The target is a HEAT repeat domain-containing protein from Myxococcota.

Target sequence: MVFGLFSKEKSLQKTIEKATNKLAQQVDRMGALEKLREEATEEALFGLCKRFGVTSMKGVEDEQEKHWVVETLVAKGSAALPPLVKYMKGAQQLAFPLRVLERIADKPKVLEVVDEIFASEPPGYVRMPERRIDLMRWYSEWKPATDAEVVDRLAPYVVDFDENSRFTAIEGLDGKDPEKIAPPLITALLRPEEESGRIKRTIVEVLAKSKAPLGDQAAHVTAAIQGAGPLADDFKVDGAIVKKR

Starting nanobody, numbered sequentially along the chain: EVQLQASGGGLVQAGGSLRLSCAASGRTFSLLIFAWFRQAPGKEREFVTAISLIGSRTSYTDSVKGRFTISRDNAKNTVYLEMNSLKPEDTAVYYCATGWALAFLTPSEESKYNYWGQGTQVTVSS

The predicted pose of the binder on its target:
Amino acid sequence: MVFGLFSKEKSLQKTIEKATNKLAQQVDRMGALEKLREEATEEALFGLCKRFGVTSMKGVEDEQEKHWVVETLVAKGSAALPPLVKYMKGAQQLAFPLRVLERIADKPKVLEVVDEIFASEPPGYVRMPERRIDLMRWYSEWKPATDAEVVDRLAPYVVDFDENSRFTAIEGLDGKDPEKIAPPLITALLRPEEESGRIKRTIVEVLAKSKAPLGDQAAHVTAAIQGAGPLADDFKVDGAIVKKR
Amino acid sequence: EVQLQASGGGLVQAGGSLRLSCAASGRTFSLLIFAWFRQAPGKEREFVTAISLIGSRTSYTDSVKGRFTISRDNAKNTVYLEMNSLKPEDTAVYYCATGWALAFLTPSEESKYNYWGQGTQVTVSS
Repeated sequence: MVFGLFSKEKSLQKTIEKATNKLAQQVDRMGALEKLREEATEEALFGLCKRFGVTSMKGVEDEQEKHWVVETLVAKGSAALPPLVKYMKGAQQLAFPLRVLERIADKPKVLEVVDEIFASEPPGYVRMPERRIDLMRWYSEWKPATDAEVVDRLAPYVVDFDENSRFTAIEGLDGKDPEKIAPPLITALLRPEEESGRIKRTIVEVLAKSKAPLGDQAAHVTAAIQGAGPLADDFKVDGAIVKKR
Repeated sequence: EVQLQASGGGLVQAGGSLRLSCAASGRTFSLLIFAWFRQAPGKEREFVTAISLIGSRTSYTDSVKGRFTISRDNAKNTVYLEMNSLKPEDTAVYYCATGWALAFLTPSEESKYNYWGQGTQVTVSS
């Protein structure tokens, strides 16, 4: 009995190692992934999730295998939820796990999980910002989220340390309620610490596309556009709205 | 930097009402959440309520739900706390506090609030 339990745990760990070996052939990884699907214990389903955190050598194979894992976990339904949430608490890359989560949990449960992750990812310097970038990109496109819910969660990152994090947050506000996105975007545009022409252009483009009301800040936004030479060639402020020329 | 000034406290009989105000200064009002905390004599400061960046979400401690309402006016840079059906146990110094918008996800955690007002006294007599 004791040797049988030890042998099963060791066999499971070997299978997980095969499933996550980035240097193996695809046929060997898939054979291991299929074994984990058949085993279907909570530990085996957690093992399936670990495939998301590994990038294999060939991009097409990598994407195919991760999509296969998504569909496999979705087919397990609510049984996959505990191991998925456990995996997501430690994961640096969230894009594929979030695709599973949204398909196997209702809105209140999805919000519970993602808000815990947001709380663990305050704006500021991090070595690897992919976790917050993945979350923001997904959240901005998640249909059940209201515009207010998106703005409440993404706006803090328009002034984040990482430029790609700021870019992702600003893009995630694009297409949302113009009255709600205007204040955080204007704040981000007008802050003296923003030195990126790419970020300034992205903000101005979103403000123009959305016809976001500038209100009392119209003169300050005009000055910011004029002080950023190339932007003045393409944009102006008229009627307290940013317009493309 | 944000400066907060709380006002509107006073003495009121049980069952009465008060409205507290918290005026905020600074450029980043639109990126901040706000909360009210209170500290009764001899007790540790406790969370009362918080409001999200655009006011679409609110959080309340159980003992004030249905009686207290937090709101914000982004044009006036002011946060309000309307207190109805006041009880003697509501007697405390009420502090407004502000933090980055993600503090709303853990609103009772005092360490997430970087700026605090001086407080305003609320006294509810029986």

Nothing here is measured experimentally: structures and binding effects alike are computational predictions.

What happens when the nanobody takes L53W/I54P/S56N/A101F, three substitutions in CDR2 and one in CDR3? The starting design cannot be placed reliably on the target, so the old contacts are unknown. The result is a predicted loss. The mutant has no reliable placement either, leaving no contacts to explain it.

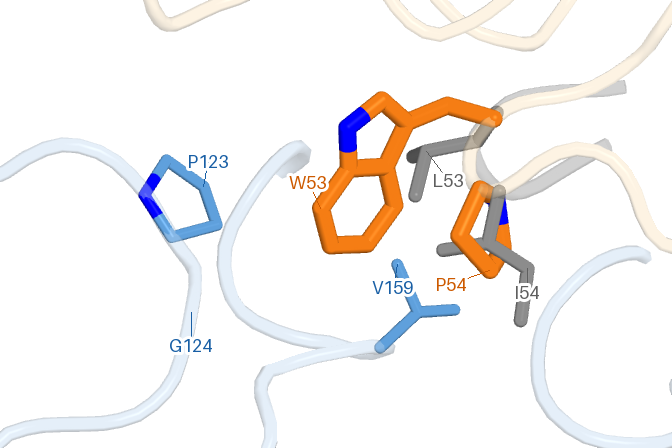
L53W and I54P near target P123, G124 and V159, with the old binder laid onto the new pose; old side chains are gray, new ones orange and target residues blue. Each close-up shows one of several predicted models, with close polar atoms joined by dashes; the text counts only contacts that most of the models share.

How does L53W fare alone, putting a broad indole in place of a leucine whose partners are unknown? It is predicted to be deleterious. The binding mode stays unresolved, so the cause is unclear.

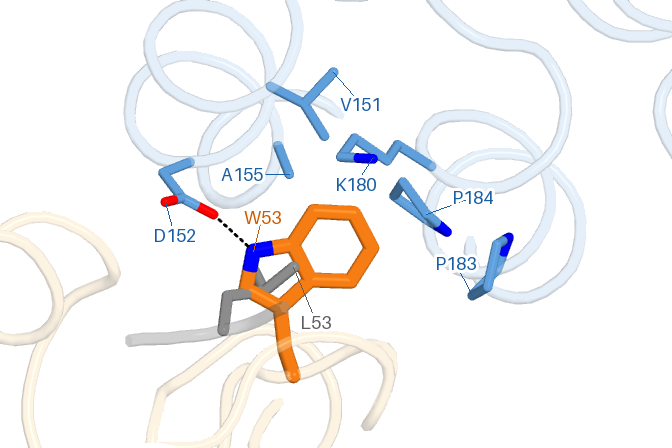
L53W with target V151, D152, A155, K180, P183 and P184.

What about S30I/S52L, which turns two serines of unknown role, in CDR1 and CDR2, into hydrophobic residues? The pair is predicted to diminish binding. Again no dependable pose emerges, and the starting design remains the incumbent.

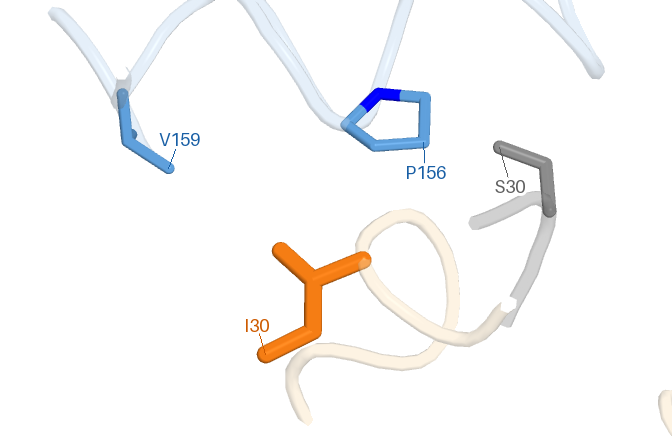
S30I near target P156 and V159, with the old binder laid onto the new pose.

Does it matter if L53I swaps that unplaced CDR2 leucine for its isomer? It brings a predicted gain, and the mutant becomes the incumbent. A credible pose appears, with I53 resting on target P156 and its backbone hydrogen-bonded to target D152. Branching nearer the backbone may favor a loop shape that fits here.

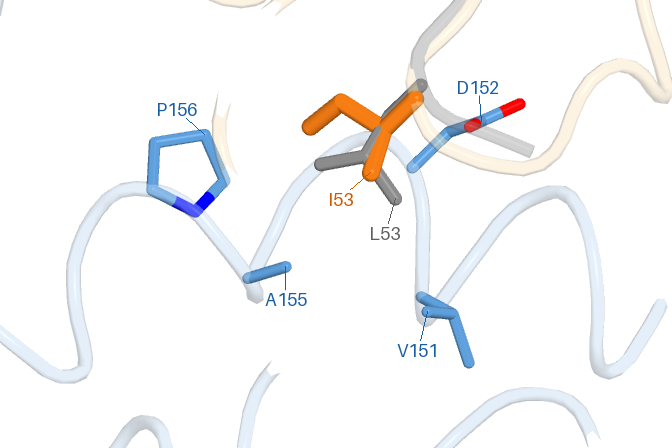
L53I with target V151, D152, A155 and P156.

In CDR1, L31 lies against target A155, V159, P184 and T187, so what does L31K do? The predicted loss is large, and leucine stays. The mutant no longer has a well-defined pose, probably because this mostly nonpolar patch cannot compensate for burying a charge.

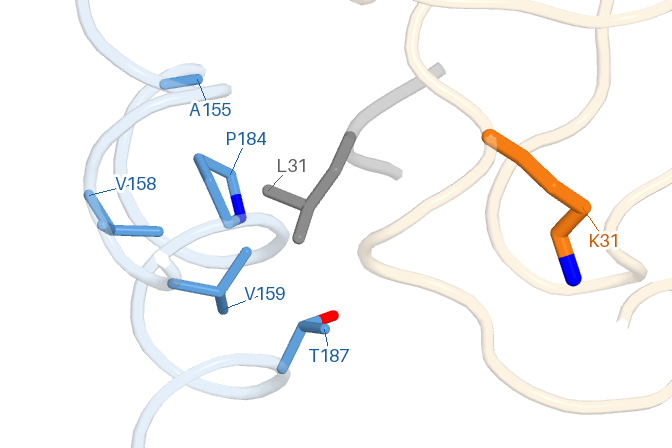
L31K laid onto the earlier design's pose, with target A155, V158, V159, P184 and T187.

What comes of I54F/F104I? I54 in CDR2 touches target A148, V151, D152 and K180, with a backbone hydrogen bond to D152, while F104 in CDR3 has no consistent partner. The pair is predicted to be beneficial and is carried forward. F54 keeps the same contacts, and I104 has no steady ones. The pose shifts: binder L31, S52 and S56 pick up target P183, D152 and E149 respectively, while binder S30, L31 and I53 leave target P183, V159 and P156. This reseating may account for the gain, but neither substitution can be credited alone.

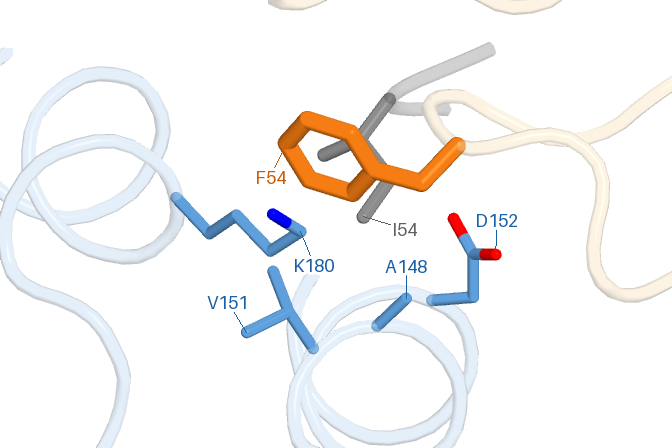
I54F with target A148, V151, D152 and K180.

How does the interface respond to G55N/L105K? G55 in CDR2 grazes target D152, and L105 in CDR3 sits against target F118, P123 and P156. The mutant is predicted to be strongly deleterious and is dropped. Its placement becomes uncertain. Lysine may suit those nonpolar neighbors poorly, or CDR2 may need glycine's flexibility.

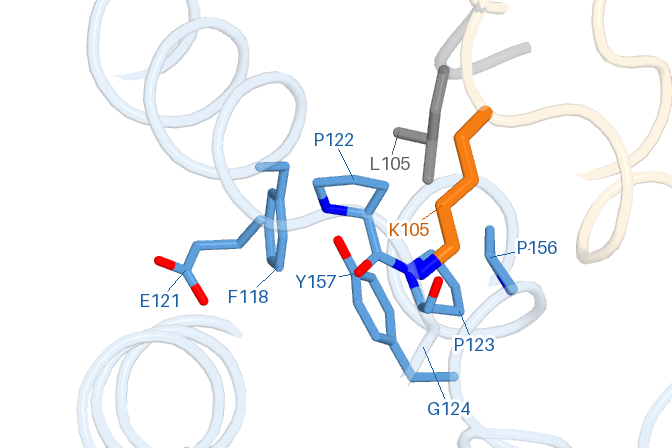
L105K laid onto the earlier design's pose, with target residues including F118, P123 and P156.

What if F54T/L102V shrinks two side chains? F54 covers target A148, V151, D152 and K180, whereas L102 in CDR3 only brushes target P123 and P156. A large predicted gain makes this the incumbent. T54 preserves the packing and backbone bond and adds another hydrogen bond to target D152, while V102 meets target A119. The pose moves again, largely undoing the previous contact changes and bringing binder I53 onto target A155. Pairing a hydroxyl with the carboxylate plausibly helps, though its effect is not isolated.

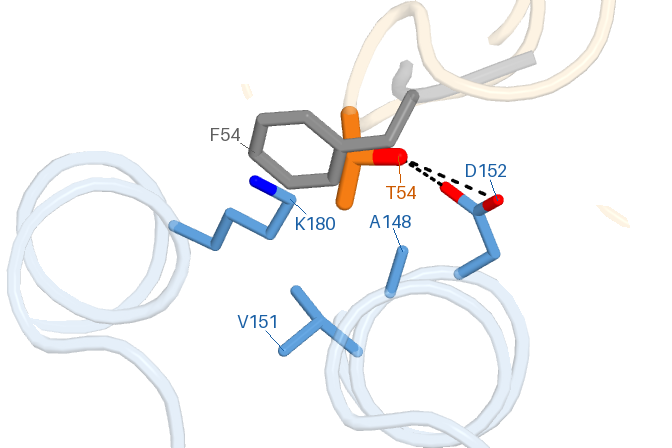
F54T with target A148, V151, D152 and K180.

Where does I53L/S56D lead, given that binder I53 contacts target D152, A155 and P156, and binder S56 hydrogen-bonds to that same aspartate? It is predicted to diminish binding, so the incumbent stands. L53 retains the contacts, and binder S30 gains hydrogen bonds to target P183 and T187, but D56 trades its bond for contact with target A148. A negative charge near target D152 may be costly, as may giving up the isoleucine favored earlier.

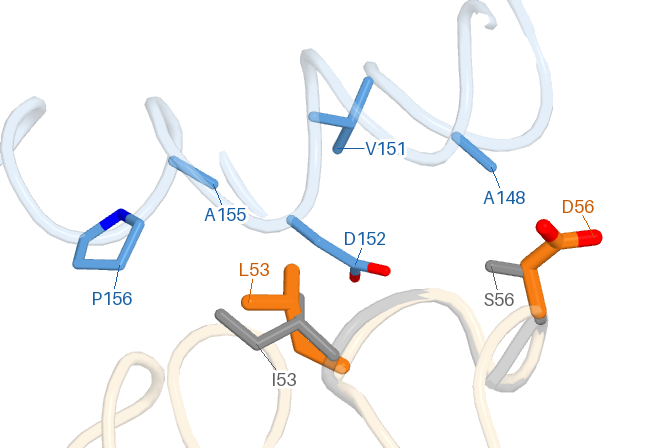
I53L and S56D with target A148, V151, D152, A155 and P156.

What is the combined effect of I33A/R57Y/L105G/E110P? I33 in CDR1 and E110 in CDR3 make no lasting contact, R57 in CDR2 lies near the similarly charged target R153, and L105 now leans on target D115. The set is predicted to boost binding, and all four are kept. G105 only skims target D115, and the other three have no steady partners. Binder S56 loses its bond to target D152, and binder W100 leaves target P156. Reduced repulsion or altered loop shape could contribute, but the contacts single out no cause.

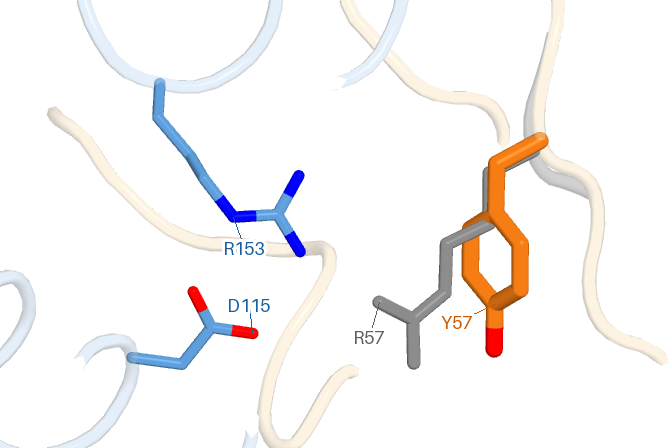
R57Y with target D115 and R153.

What does T106N do at a CDR3 position with no regular target contact? It is predicted to be neutral and is not adopted. Asparagine finds no partner either, which probably explains the indifference.

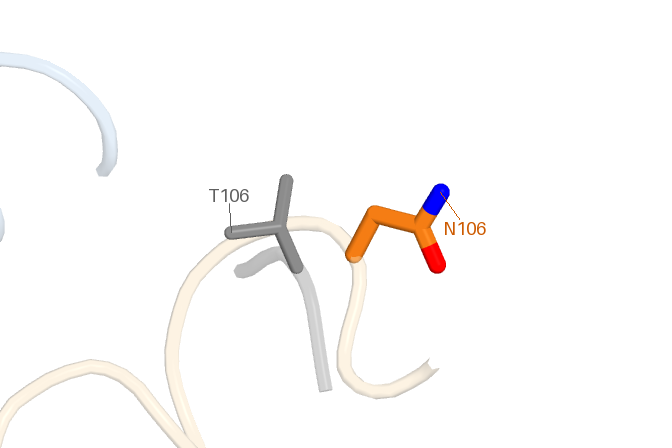
T106N, with no target residue close enough to be drawn.

With binder G105 just reaching target D115, what follows when G105L restores the leucine? Predicted binding is essentially unchanged, and glycine stays. Leucine settles against target D115 and A119 to no net benefit, suggesting that its removal alone does not explain the earlier gain.

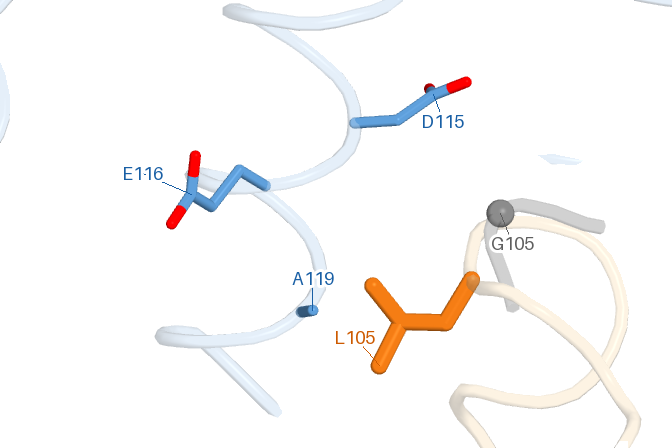
G105L with target D115, E116 and A119.

How does T54L/A101L compare with the incumbent? Binder T54 touches target V151, D152 and K180 and hydrogen-bonds to D152, while binder A101 has only glancing contact with target P123. This mutant shows a predicted loss and is set aside. L101 reaches target F118, R153, P156 and Y157, and binder S56 and W100 recover their lost contacts. However, L54 keeps only the backbone bond to target D152, and binder I53 leaves target A155. Losing the threonine hydroxyl may outweigh the added packing, although L101 could also be responsible.

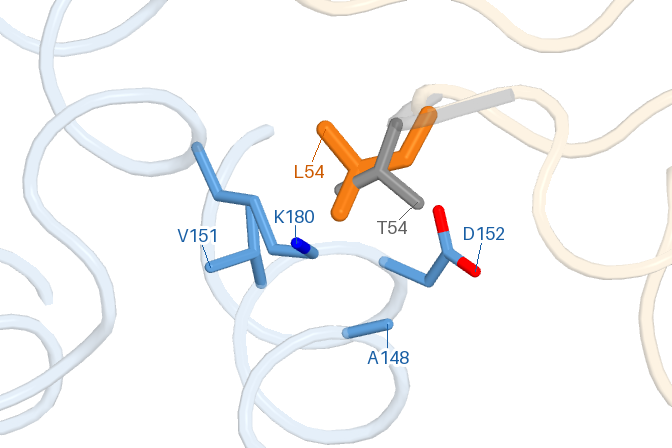
T54L with target A148, V151, D152 and K180.

What if A101Y/I104A redistributes bulk within CDR3? A101 is at the edge of target P123, and I104 by now rests on target D152 and R153. The exchange is predicted to be neutral, leaving the incumbent in place. Y101 meets target A119, A104 meets target D115, and binder W100 regains target P156. New contacts may simply offset those lost.

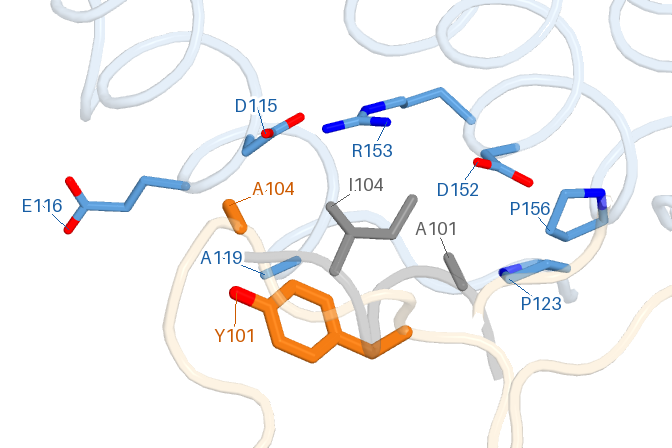
A101Y and I104A with target residues including D115, A119, P123, D152 and R153.

What happens when S30A/S56A removes two hydroxyls? Binder S30 lies on target P183, and binder S56 lightly touches target A148 and K180. There is no clear predicted gain or loss, so both serines remain. A30 still contacts target P183 and A56 still brushes target A148, suggesting that neither hydroxyl contributes much here.

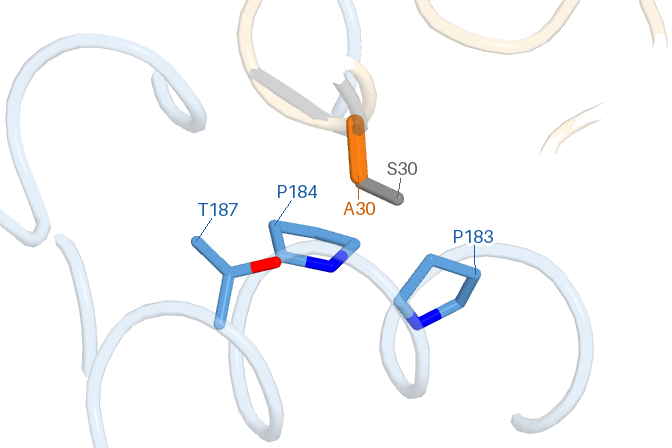
S30A with target P183, P184 and T187.

And what of Y57R/V102G, which replaces a CDR2 and a CDR3 residue that currently have no stable hold on the target? The pair is predicted to be beneficial and becomes the incumbent. R57 is again near the positive target R153, and G102 has no steady partner, but binder W100 gains contact with target F118, E121 and P156. Glycine may let CDR3 seat this tryptophan better, though the substitutions are not separated. Arginine's return also weakens charge relief as an explanation for the earlier gain.

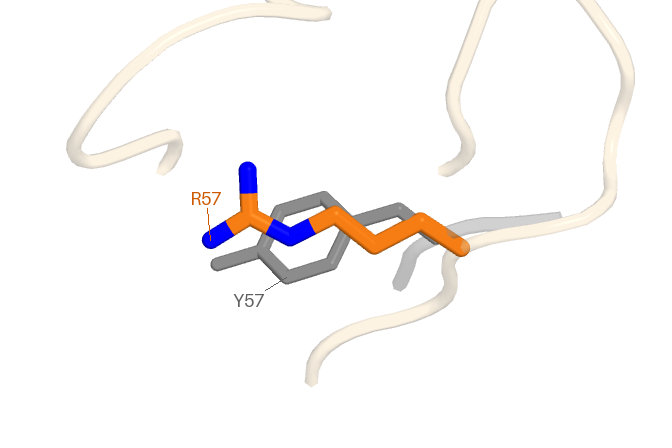
Y57R, with no target residue close enough to be drawn.

The best design overall carries I33A/L53I/I54T/L102G/F104I/L105G/E110P, with a large predicted gain over the start and a confidently modelled interface.

Final sequence: EVQLQASGGGLVQAGGSLRLSCAASGRTFSLLAFAWFRQAPGKEREFVTAISITGSRTSYTDSVKGRFTISRDNAKNTVYLEMNSLKPEDTAVYYCATGWAGAIGTPSEPSKYNYWGQGTQVTVSS

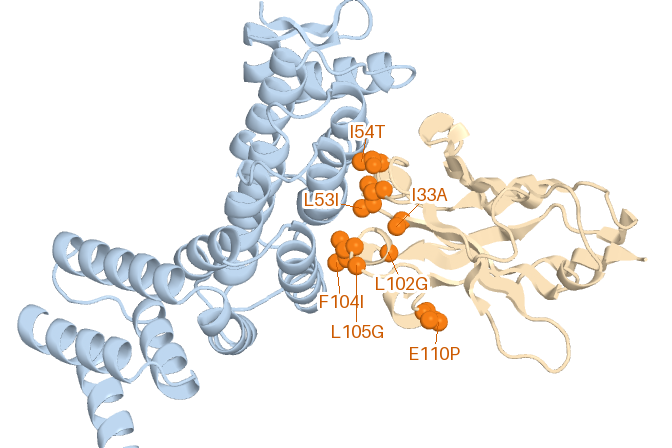
The whole final complex, with the target pale blue, the binder pale orange and side chains that differ from the start as orange spheres.

For this target, the predictions favor hydrogen bonds to its D152, flanked by nonpolar packing. In CDR2, S52, the backbone of I53, and T54 all bond to that aspartate. Binder position 53, against target A155 and P156, does better with isoleucine than with leucine or tryptophan. Position 54 appears to suit a small hydroxyl-bearing residue, although it is never changed alone.

In CDR1, the predictions favor a hydrophobic L31 on target A155, V159, P184 and T187, supported by a small residue at 30 on target P183 and by R27 on target P192. In CDR3, the aromatic W100, never itself substituted, spans target F118, A119, E121, P122, P123 and P156. Nearby, the aliphatic binder I104 packs against target D115, F118, A119 and R153, and the backbone of binder G105 bonds to target D115.

The clearest things to avoid in the binder are lysine at 31 and tryptophan at 53. The combinations G55N/L105K, I53L/S56D and T54L/A101L are also disfavored, and extra hydrophobic contact does not by itself ensure a predicted gain.